The site on this OmpA-like domain-containing protein from Pseudomonadota posed a mixed chemical problem. A strand offered backbone groups for hydrogen bonding, the helix beside it presented hydrophobic side chains to be covered, and charged residues bordered both.

Target sequence: MNKLIQELRPVNIDAVQITGHTDRLGSPAYNAKLSQRRAEAVKIYLVQMGGIPTDKISATGVGAQQPVTMTSDCKGTHATRALITCLRADRRVEVEVMGSQQQP

The starting design, a 69-residue minibinder: QFNYFFFLKLTVHPFPAKGVNKNGNEYEDAEEAEAEEEEDEGGLSKADLEAAKKIAEETLKAIASLSSQ

Modelled complex:
Amino acid sequence: MNKLIQELRPVNIDAVQITGHTDRLGSPAYNAKLSQRRAEAVKIYLVQMGGIPTDKISATGVGAQQPVTMTSDCKGTHATRALITCLRADRRVEVEVMGSQQQP
Amino acid sequence: QFNYFFFLKLTVHPFPAKGVNKNGNEYEDAEEAEAEEEEDEGGLSKADLEAAKKIAEETLKAIASLSSQ
């Protein structure tokens, strides 16, 4: 009996932070819009598929302002094959979920 | 405190390079970018929308994994 109780809804979502990123190829203005739209799309799907309240989800695009690759490792400004591959890690979205789980 | 607080972070790299695609698997991120489709009025390609959906699915799956402990 003890395990039958309310363990079925133990998770409360307090906040979801979605940060969209691009690589540095392309214009800064384009990248800012692209990263924002990527983050917003993830937010919309989380609401639609997961029922997470929109007021708990923050979707922010930062364009290419927060790279994880180093320019010393990924050199150049033109979209060559090698550079596009090198910058792959910057083409990302980070989703952070904060919440709590109630004790039975 | 009787609640466990959790912090779940996912970093996902499904998004293609914009505007660059060649036939061939050497450019996995740019594979479909050569013929950049019309972006809808909202600014995302079909590939970007699918990637966003996959990210959301993975996020919900991770949350569900916590709740079904």

Every structure and every change in binding described here was computed, and none was measured. Each trial modified the best design so far, called the reference. Target residues are marked as such, and all others belong to the binder.

## Trial 1: D29S, S67A

D29S with S67A was predicted to be neutral, so the starting design remained the reference. Loop position 29 had no lasting contact with the target as either residue. In the helix, S67 had only grazed target E7, V11 and Q101, whereas A67 formed a backbone hydrogen bond with target R9, to no evident advantage.

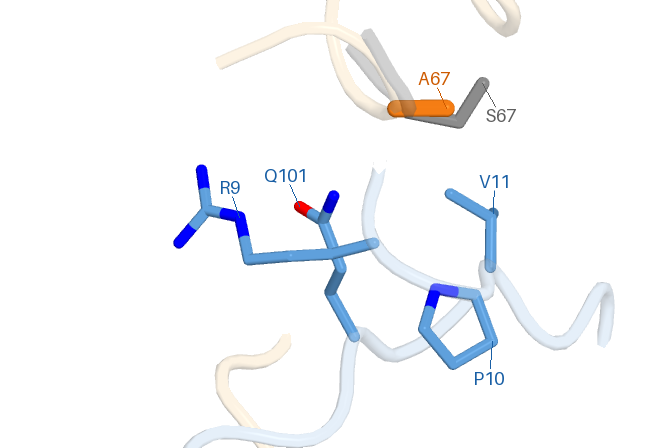
S67A beside target R9, P10, V11 and Q101, with the old side chain gray, the new one orange and the target residues blue. The close-ups each come from a single predicted structure, whose polar contacts are dashed; the text goes by what most predictions agree on, which may be fewer bonds.

## Trial 2: E28K, D48E

The pair E28K and D48E was predicted to be harmless, but was not kept. The charge reversal at loop position 28 involved no persistent target contact. At helix position 48, glutamate preserved aspartate's salt bridge to target R38, suggesting that this flexible arginine could accommodate an acid of either length.

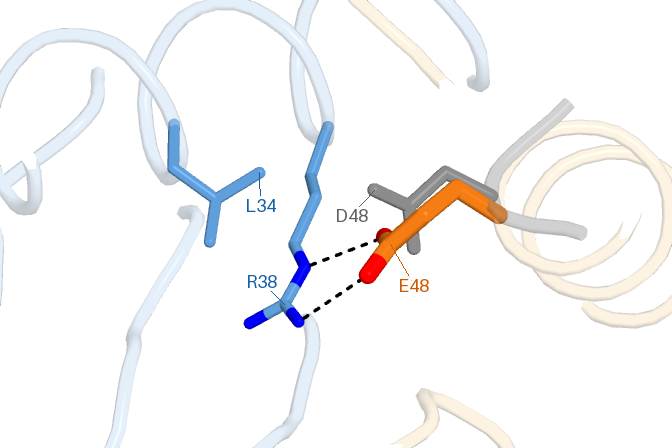
D48E with target L34 and R38.

## Trial 3: Y4H, V12F, G19P

With Y4H, V12F and G19P, the design was predicted to bind better and became the reference. In the strand, H4 reproduced tyrosine's backbone bond to target Q101 and its contact with target Q103. F12 kept the backbone pairing with target V93 and also reached target V95. Loop residue P19, like the glycine before it, had no regular partner.

Elsewhere, F6 gained contact with target M98, while P16 and A17 lost their links to target R38 and R91, respectively. Extra hydrophobic burial by the F12 ring was a plausible cause of the gain, as was stiffening of the loop by proline, but the three substitutions were not separated.

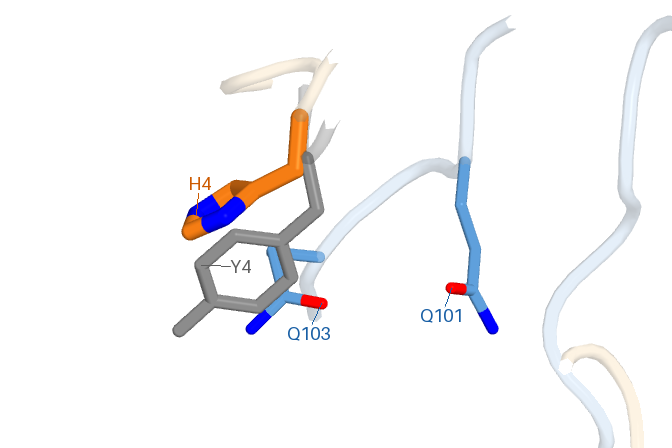
Y4H with target Q101 and Q103.

## Trial 4: L8R, F12V, A52W

Combining L8R, F12V and A52W was predicted to be severely deleterious, and the reference stood. The binder could no longer be placed reliably, so only the old contacts offered clues. L8 had paired with target V97, F12 had touched target V95, and helix residue A52 had nestled against target A41, V42 and Y45. A charge near hydrophobic surface, the loss of a ring or crowding by tryptophan could each have contributed.

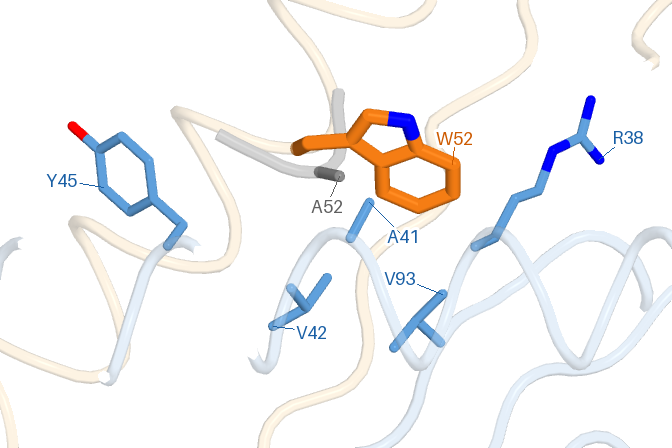
A52W with target R38, A41, V42, Y45 and V93.

## Trial 5: F15Y, A17S

The loop substitutions F15Y and A17S were predicted to be beneficial, and both entered the reference. Y15 lay against target R38, R91, R92 and V93, as phenylalanine had, and added a hydrogen bond from its backbone to target R91. S17 only brushed target I84, on which alanine had rested. A more polar ring may have suited these arginine-rich surroundings, although the serine's share was unknown.

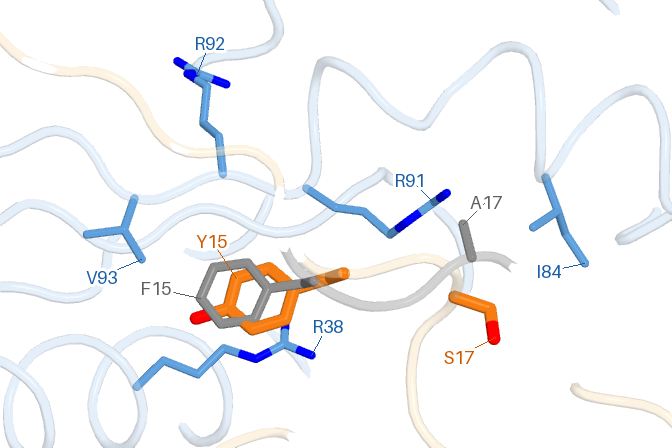
F15Y and A17S with target R38, I84, R91, R92 and V93.

## Trial 6: F2H, N3H

F2H and N3H left the design level with the reference by the score and were set aside. Position 2 retained its backbone bond to target Q103, an interaction that requires no particular side chain. H3 settled against target Q102, which asparagine had scarcely reached, and Q1 hydrogen-bonded to the same residue. These terminal contacts apparently counted for little.

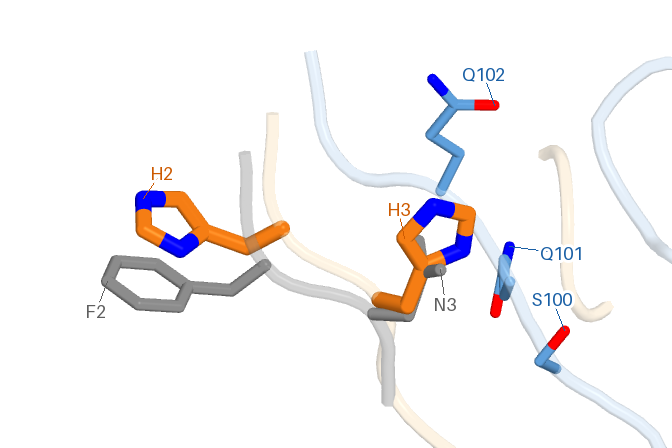
N3H and F2H with target S100, Q101 and Q102.

## Trial 7: N3H, S67A

Pairing N3H with S67A was predicted to be neutral, leaving the reference unchanged. H3 again met target Q102. A67 replaced serine's glancing contacts with packing against target L8 and a backbone bond to target R9. Closer contact at both ends of the binder thus brought no predicted benefit.

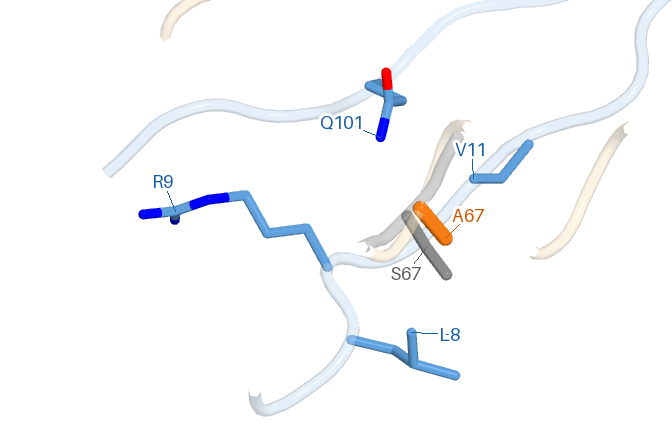
S67A with target L8, R9, V11 and Q101.

## Trial 8: F7W, P14E, L60A

F7W, P14E and L60A together were predicted to be harmful and were discarded. W7 covered target E96 and M98 as phenylalanine had, and E14 lost only proline's faint contact with target R91. In the helix, L60 had covered target L46, M49 and G50, whereas alanine hardly reached the first two. Lost hydrophobic burial was the most visible explanation, though removing a loop proline or enlarging the strand ring might also have mattered.

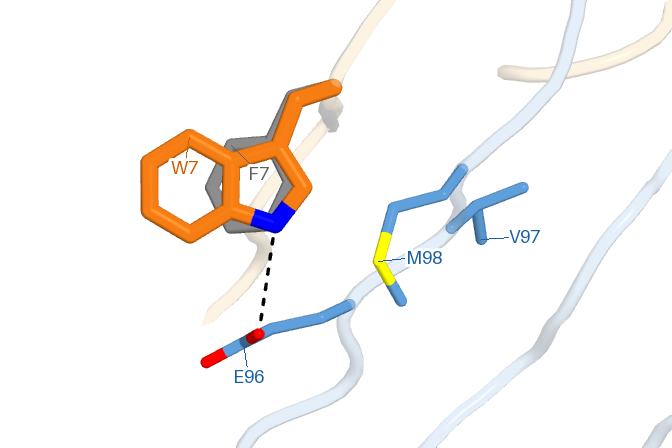
F7W with target E96, V97 and M98.

## Trial 9: E26A, A56L

The variant carrying E26A and A56L was inferior by the score and was dropped. Loop position 26 had no stable partner before or after. L56 kept alanine's contacts with target Y45 and L46 and added target M49, but its neighbours suffered: E57 lost target M49, and T59 and L60 both lost target L46. The larger side chain probably propped the two helices apart.

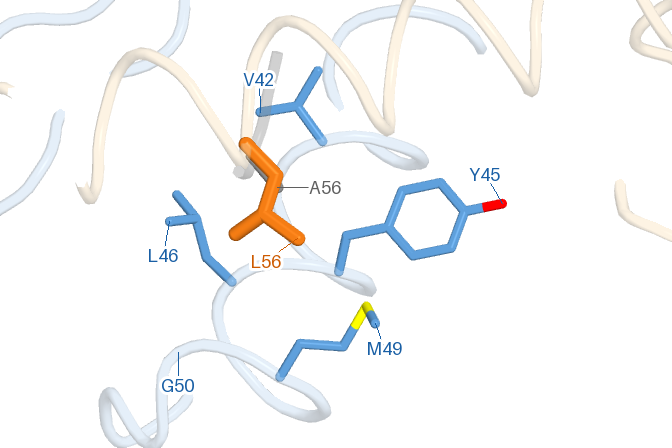
A56L with target V42, Y45, L46, M49 and G50.

## Trial 10: F2H, Y15F

After F2H and Y15F, the design was predicted to bind worse, and neither was retained. H2 preserved the backbone bond to target Q103. F15 kept most of tyrosine's contacts, including the backbone bond to target R91, but no longer rested on target R92. Since F2H had been part of a neutral pair in trial 6, the missing hydroxyl was the likelier cause.

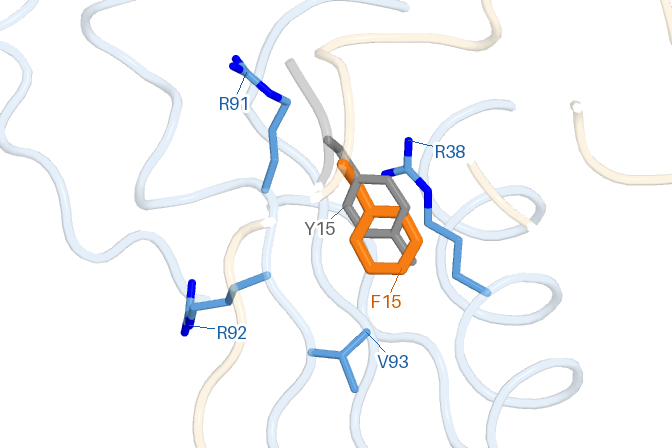
Y15F with target R38, R91, R92 and V93.

## Trial 11: N3H, A52I, L66I

N3H, A52I and L66I were predicted to be harmless as a group, without displacing the reference. I52 held alanine's contacts with target A41, V42 and Y45 and extended to target R38, suggesting room for a moderately larger residue. H3 met target Q102, while I66 lost the backbone bond to target Q101. Y15 gained a hydrogen bond to target R38 but left target V93, so gains and losses may have cancelled.

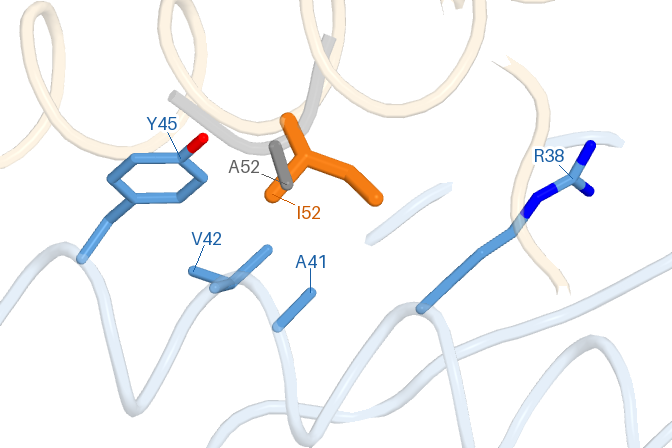
A52I with target R38, A41, V42 and Y45.

## Trial 12: Q1N, S67A

Q1N plus S67A was about equal to the reference by the score and was not adopted. Position 1 shifted its light contacts from target Q102 and Q103 to target Q103 and P104. A67 skimmed the same residues as serine, this time without bonding to target R9, so that bond was not a dependable consequence of alanine.

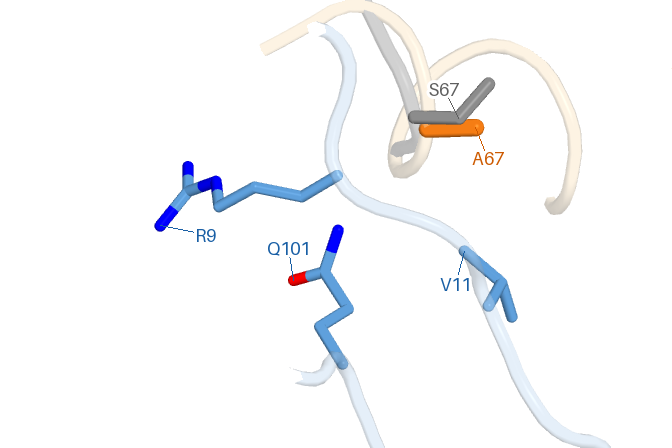
S67A with target R9, V11 and Q101.

## Trial 13: E36R, I55G

Introducing E36R and I55G was predicted to be deleterious, so the reference was kept. Neither residue at loop position 36 engaged the target consistently. I55 had sat against target V42 and V93, bridging the target's helix and strand, and glycine lost both contacts. That loss, perhaps compounded by glycine's poor helix propensity, was the probable cause.

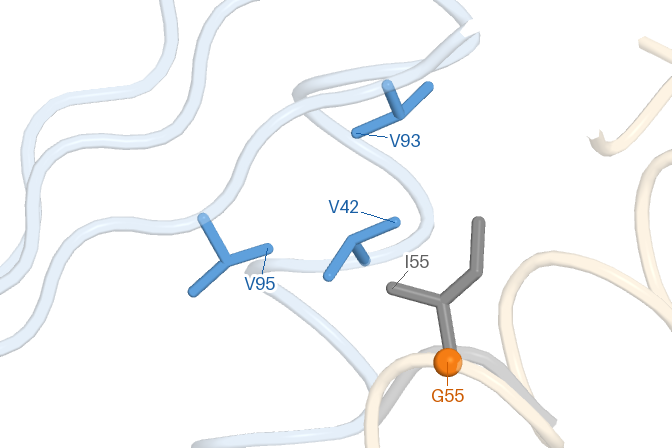
I55G with target V42, V93 and V95.

## Trial 14: E26L, L66I

For E26L with L66I, the predicted effect was neutral, and neither was carried forward. Unlike glutamate, L26 found a resting place on target L25, G26 and A79, and K18 and P19 also gained contacts. I66 kept the backbone bond to target Q101 on this occasion. The contacts did not explain why the broader loop interface brought no gain.

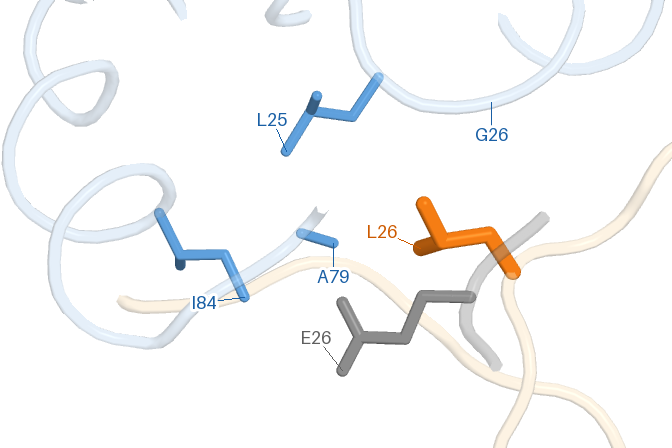
E26L with target L25, G26, A79 and I84.

## Trial 15: F5M, L49I, A56L

The design with F5M, L49I and A56L was predicted to bind far worse and was rejected. M5 still lay on target S100, and position 49 remained marginal to the interface. L56 again reached target M49 while E57 and T59 lost their contacts, echoing the apparent crowding in trial 9. K9 also lost its salt bridge to target E96. The larger penalty could not be assigned to any one substitution.

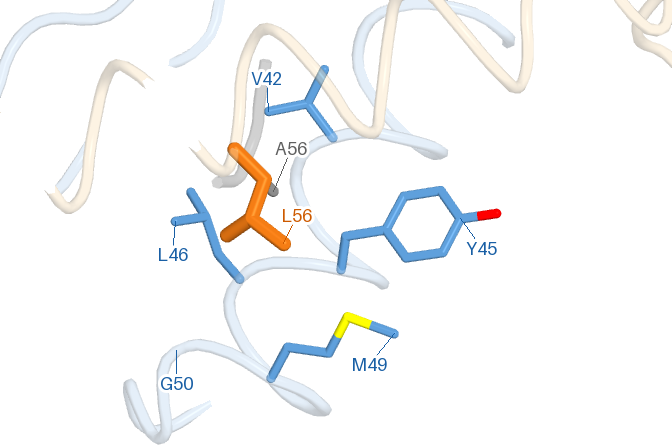
A56L with target V42, Y45, L46, M49 and G50.

## Trial 16: H4Y, F6Q, K18H

H4Y, F6Q and K18H were jointly predicted to be harmful, and the reference held. F6 had contacted target V11, V97, G99 and S100, with a backbone bond to target G99, whereas glutamine touched only target M98. The backbone bond to target Q101 passed from position 4 to N3, and F7 lost its contacts, suggesting that the strand had slipped.

Tyrosine at position 4 had paired normally in the starting design, which pointed to the loss of F6 as a hydrophobic anchor. New loop contacts from H18 to target D23, L25, Y30 and N31 did not compensate.

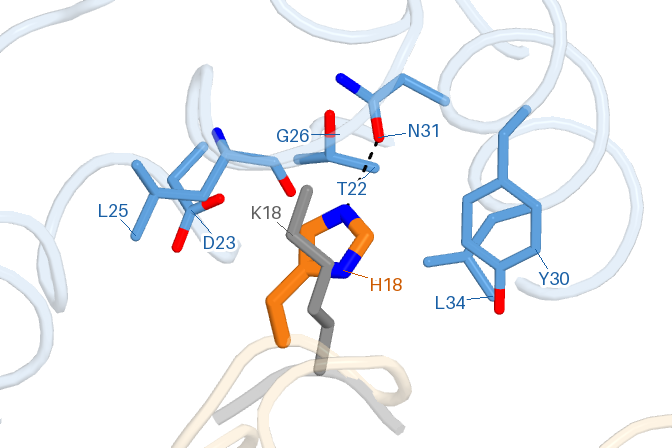
K18H with nearby target residues including D23, L25, Y30 and N31.

## Trial 17: Y15F, E57S

Y15F combined with E57S was inferior by the score and was not kept. F15 retained all of tyrosine's contacts, while the shorter S57 largely withdrew from target M49. This second setback involving Y15F supported a preference for tyrosine, but the contacts did not explain that preference, and E57S may have shared responsibility.

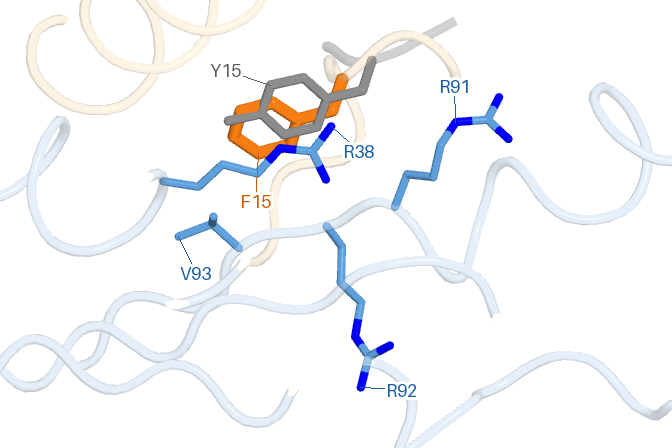
Y15F with target R38, R91, R92 and V93.

## Trial 18: F2Y, H13Y, E32R

The loop substitutions F2Y, H13Y and E32R were predicted to be neutral, and the reference stayed in place. Y2 added packing to its backbone bond with target Q103. Y13 kept histidine's contacts with target A89 and R92 and gained a backbone bond to target R88, while position 32 remained unengaged. Both contacting positions appeared to tolerate a different ring.

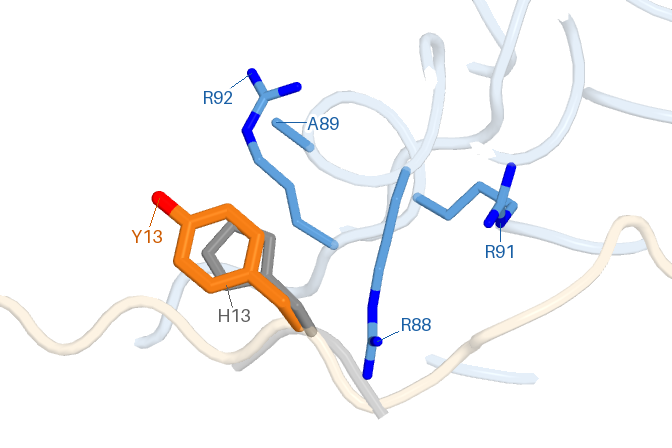
H13Y with target R88, A89, R91 and R92.

## The resulting design

The best design was the reference established in trial 5, which carried Y4H, V12F, F15Y, A17S and G19P. It was predicted to bind far better than the starting design, and its interface was modelled with confidence.

Final sequence: QFNHFFFLKLTFHPYPSKPVNKNGNEYEDAEEAEAEEEEDEGGLSKADLEAAKKIAEETLKAIASLSSQ

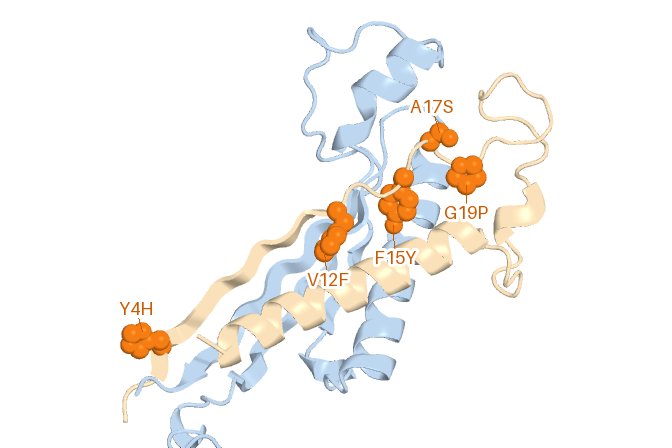
The final complex, with the target pale blue, the binder pale orange and the side chains that differ from the start as orange spheres.

## What the target wanted

The predictions favored a binder strand paired with the target's backbone, with positions 4, 6, 8, 10 and 12 bonding to target Q101, G99, V97, V95 and V93. Phenylalanines at 6 and 12 supplied hydrophobic contact with the target's valines. Beyond the strand, tyrosine appeared preferable to phenylalanine at 15, among the target's arginines. Complementary charges flanked this core: K9 faced target E96, and either acid at 48 served target R38.

Along the binder helix, the predictions favored matching size to the available space. That meant substantial hydrophobic side chains at 55 and 60, a small alanine at 56, and alanine or isoleucine at 52. I63, which covered target V11, I13 and V97, was never varied.

Because substitutions always came in groups, these preferences remained inferences. The changes to avoid appeared to be leucine at 56, truncation at 55 or 60, a polar replacement for F6, and the combination of L8R, F12V and A52W. Extra contacts at the termini or around loop position 26 brought no predicted gain, so the predictions favored preserving the strand's register and the close fit of the helix first.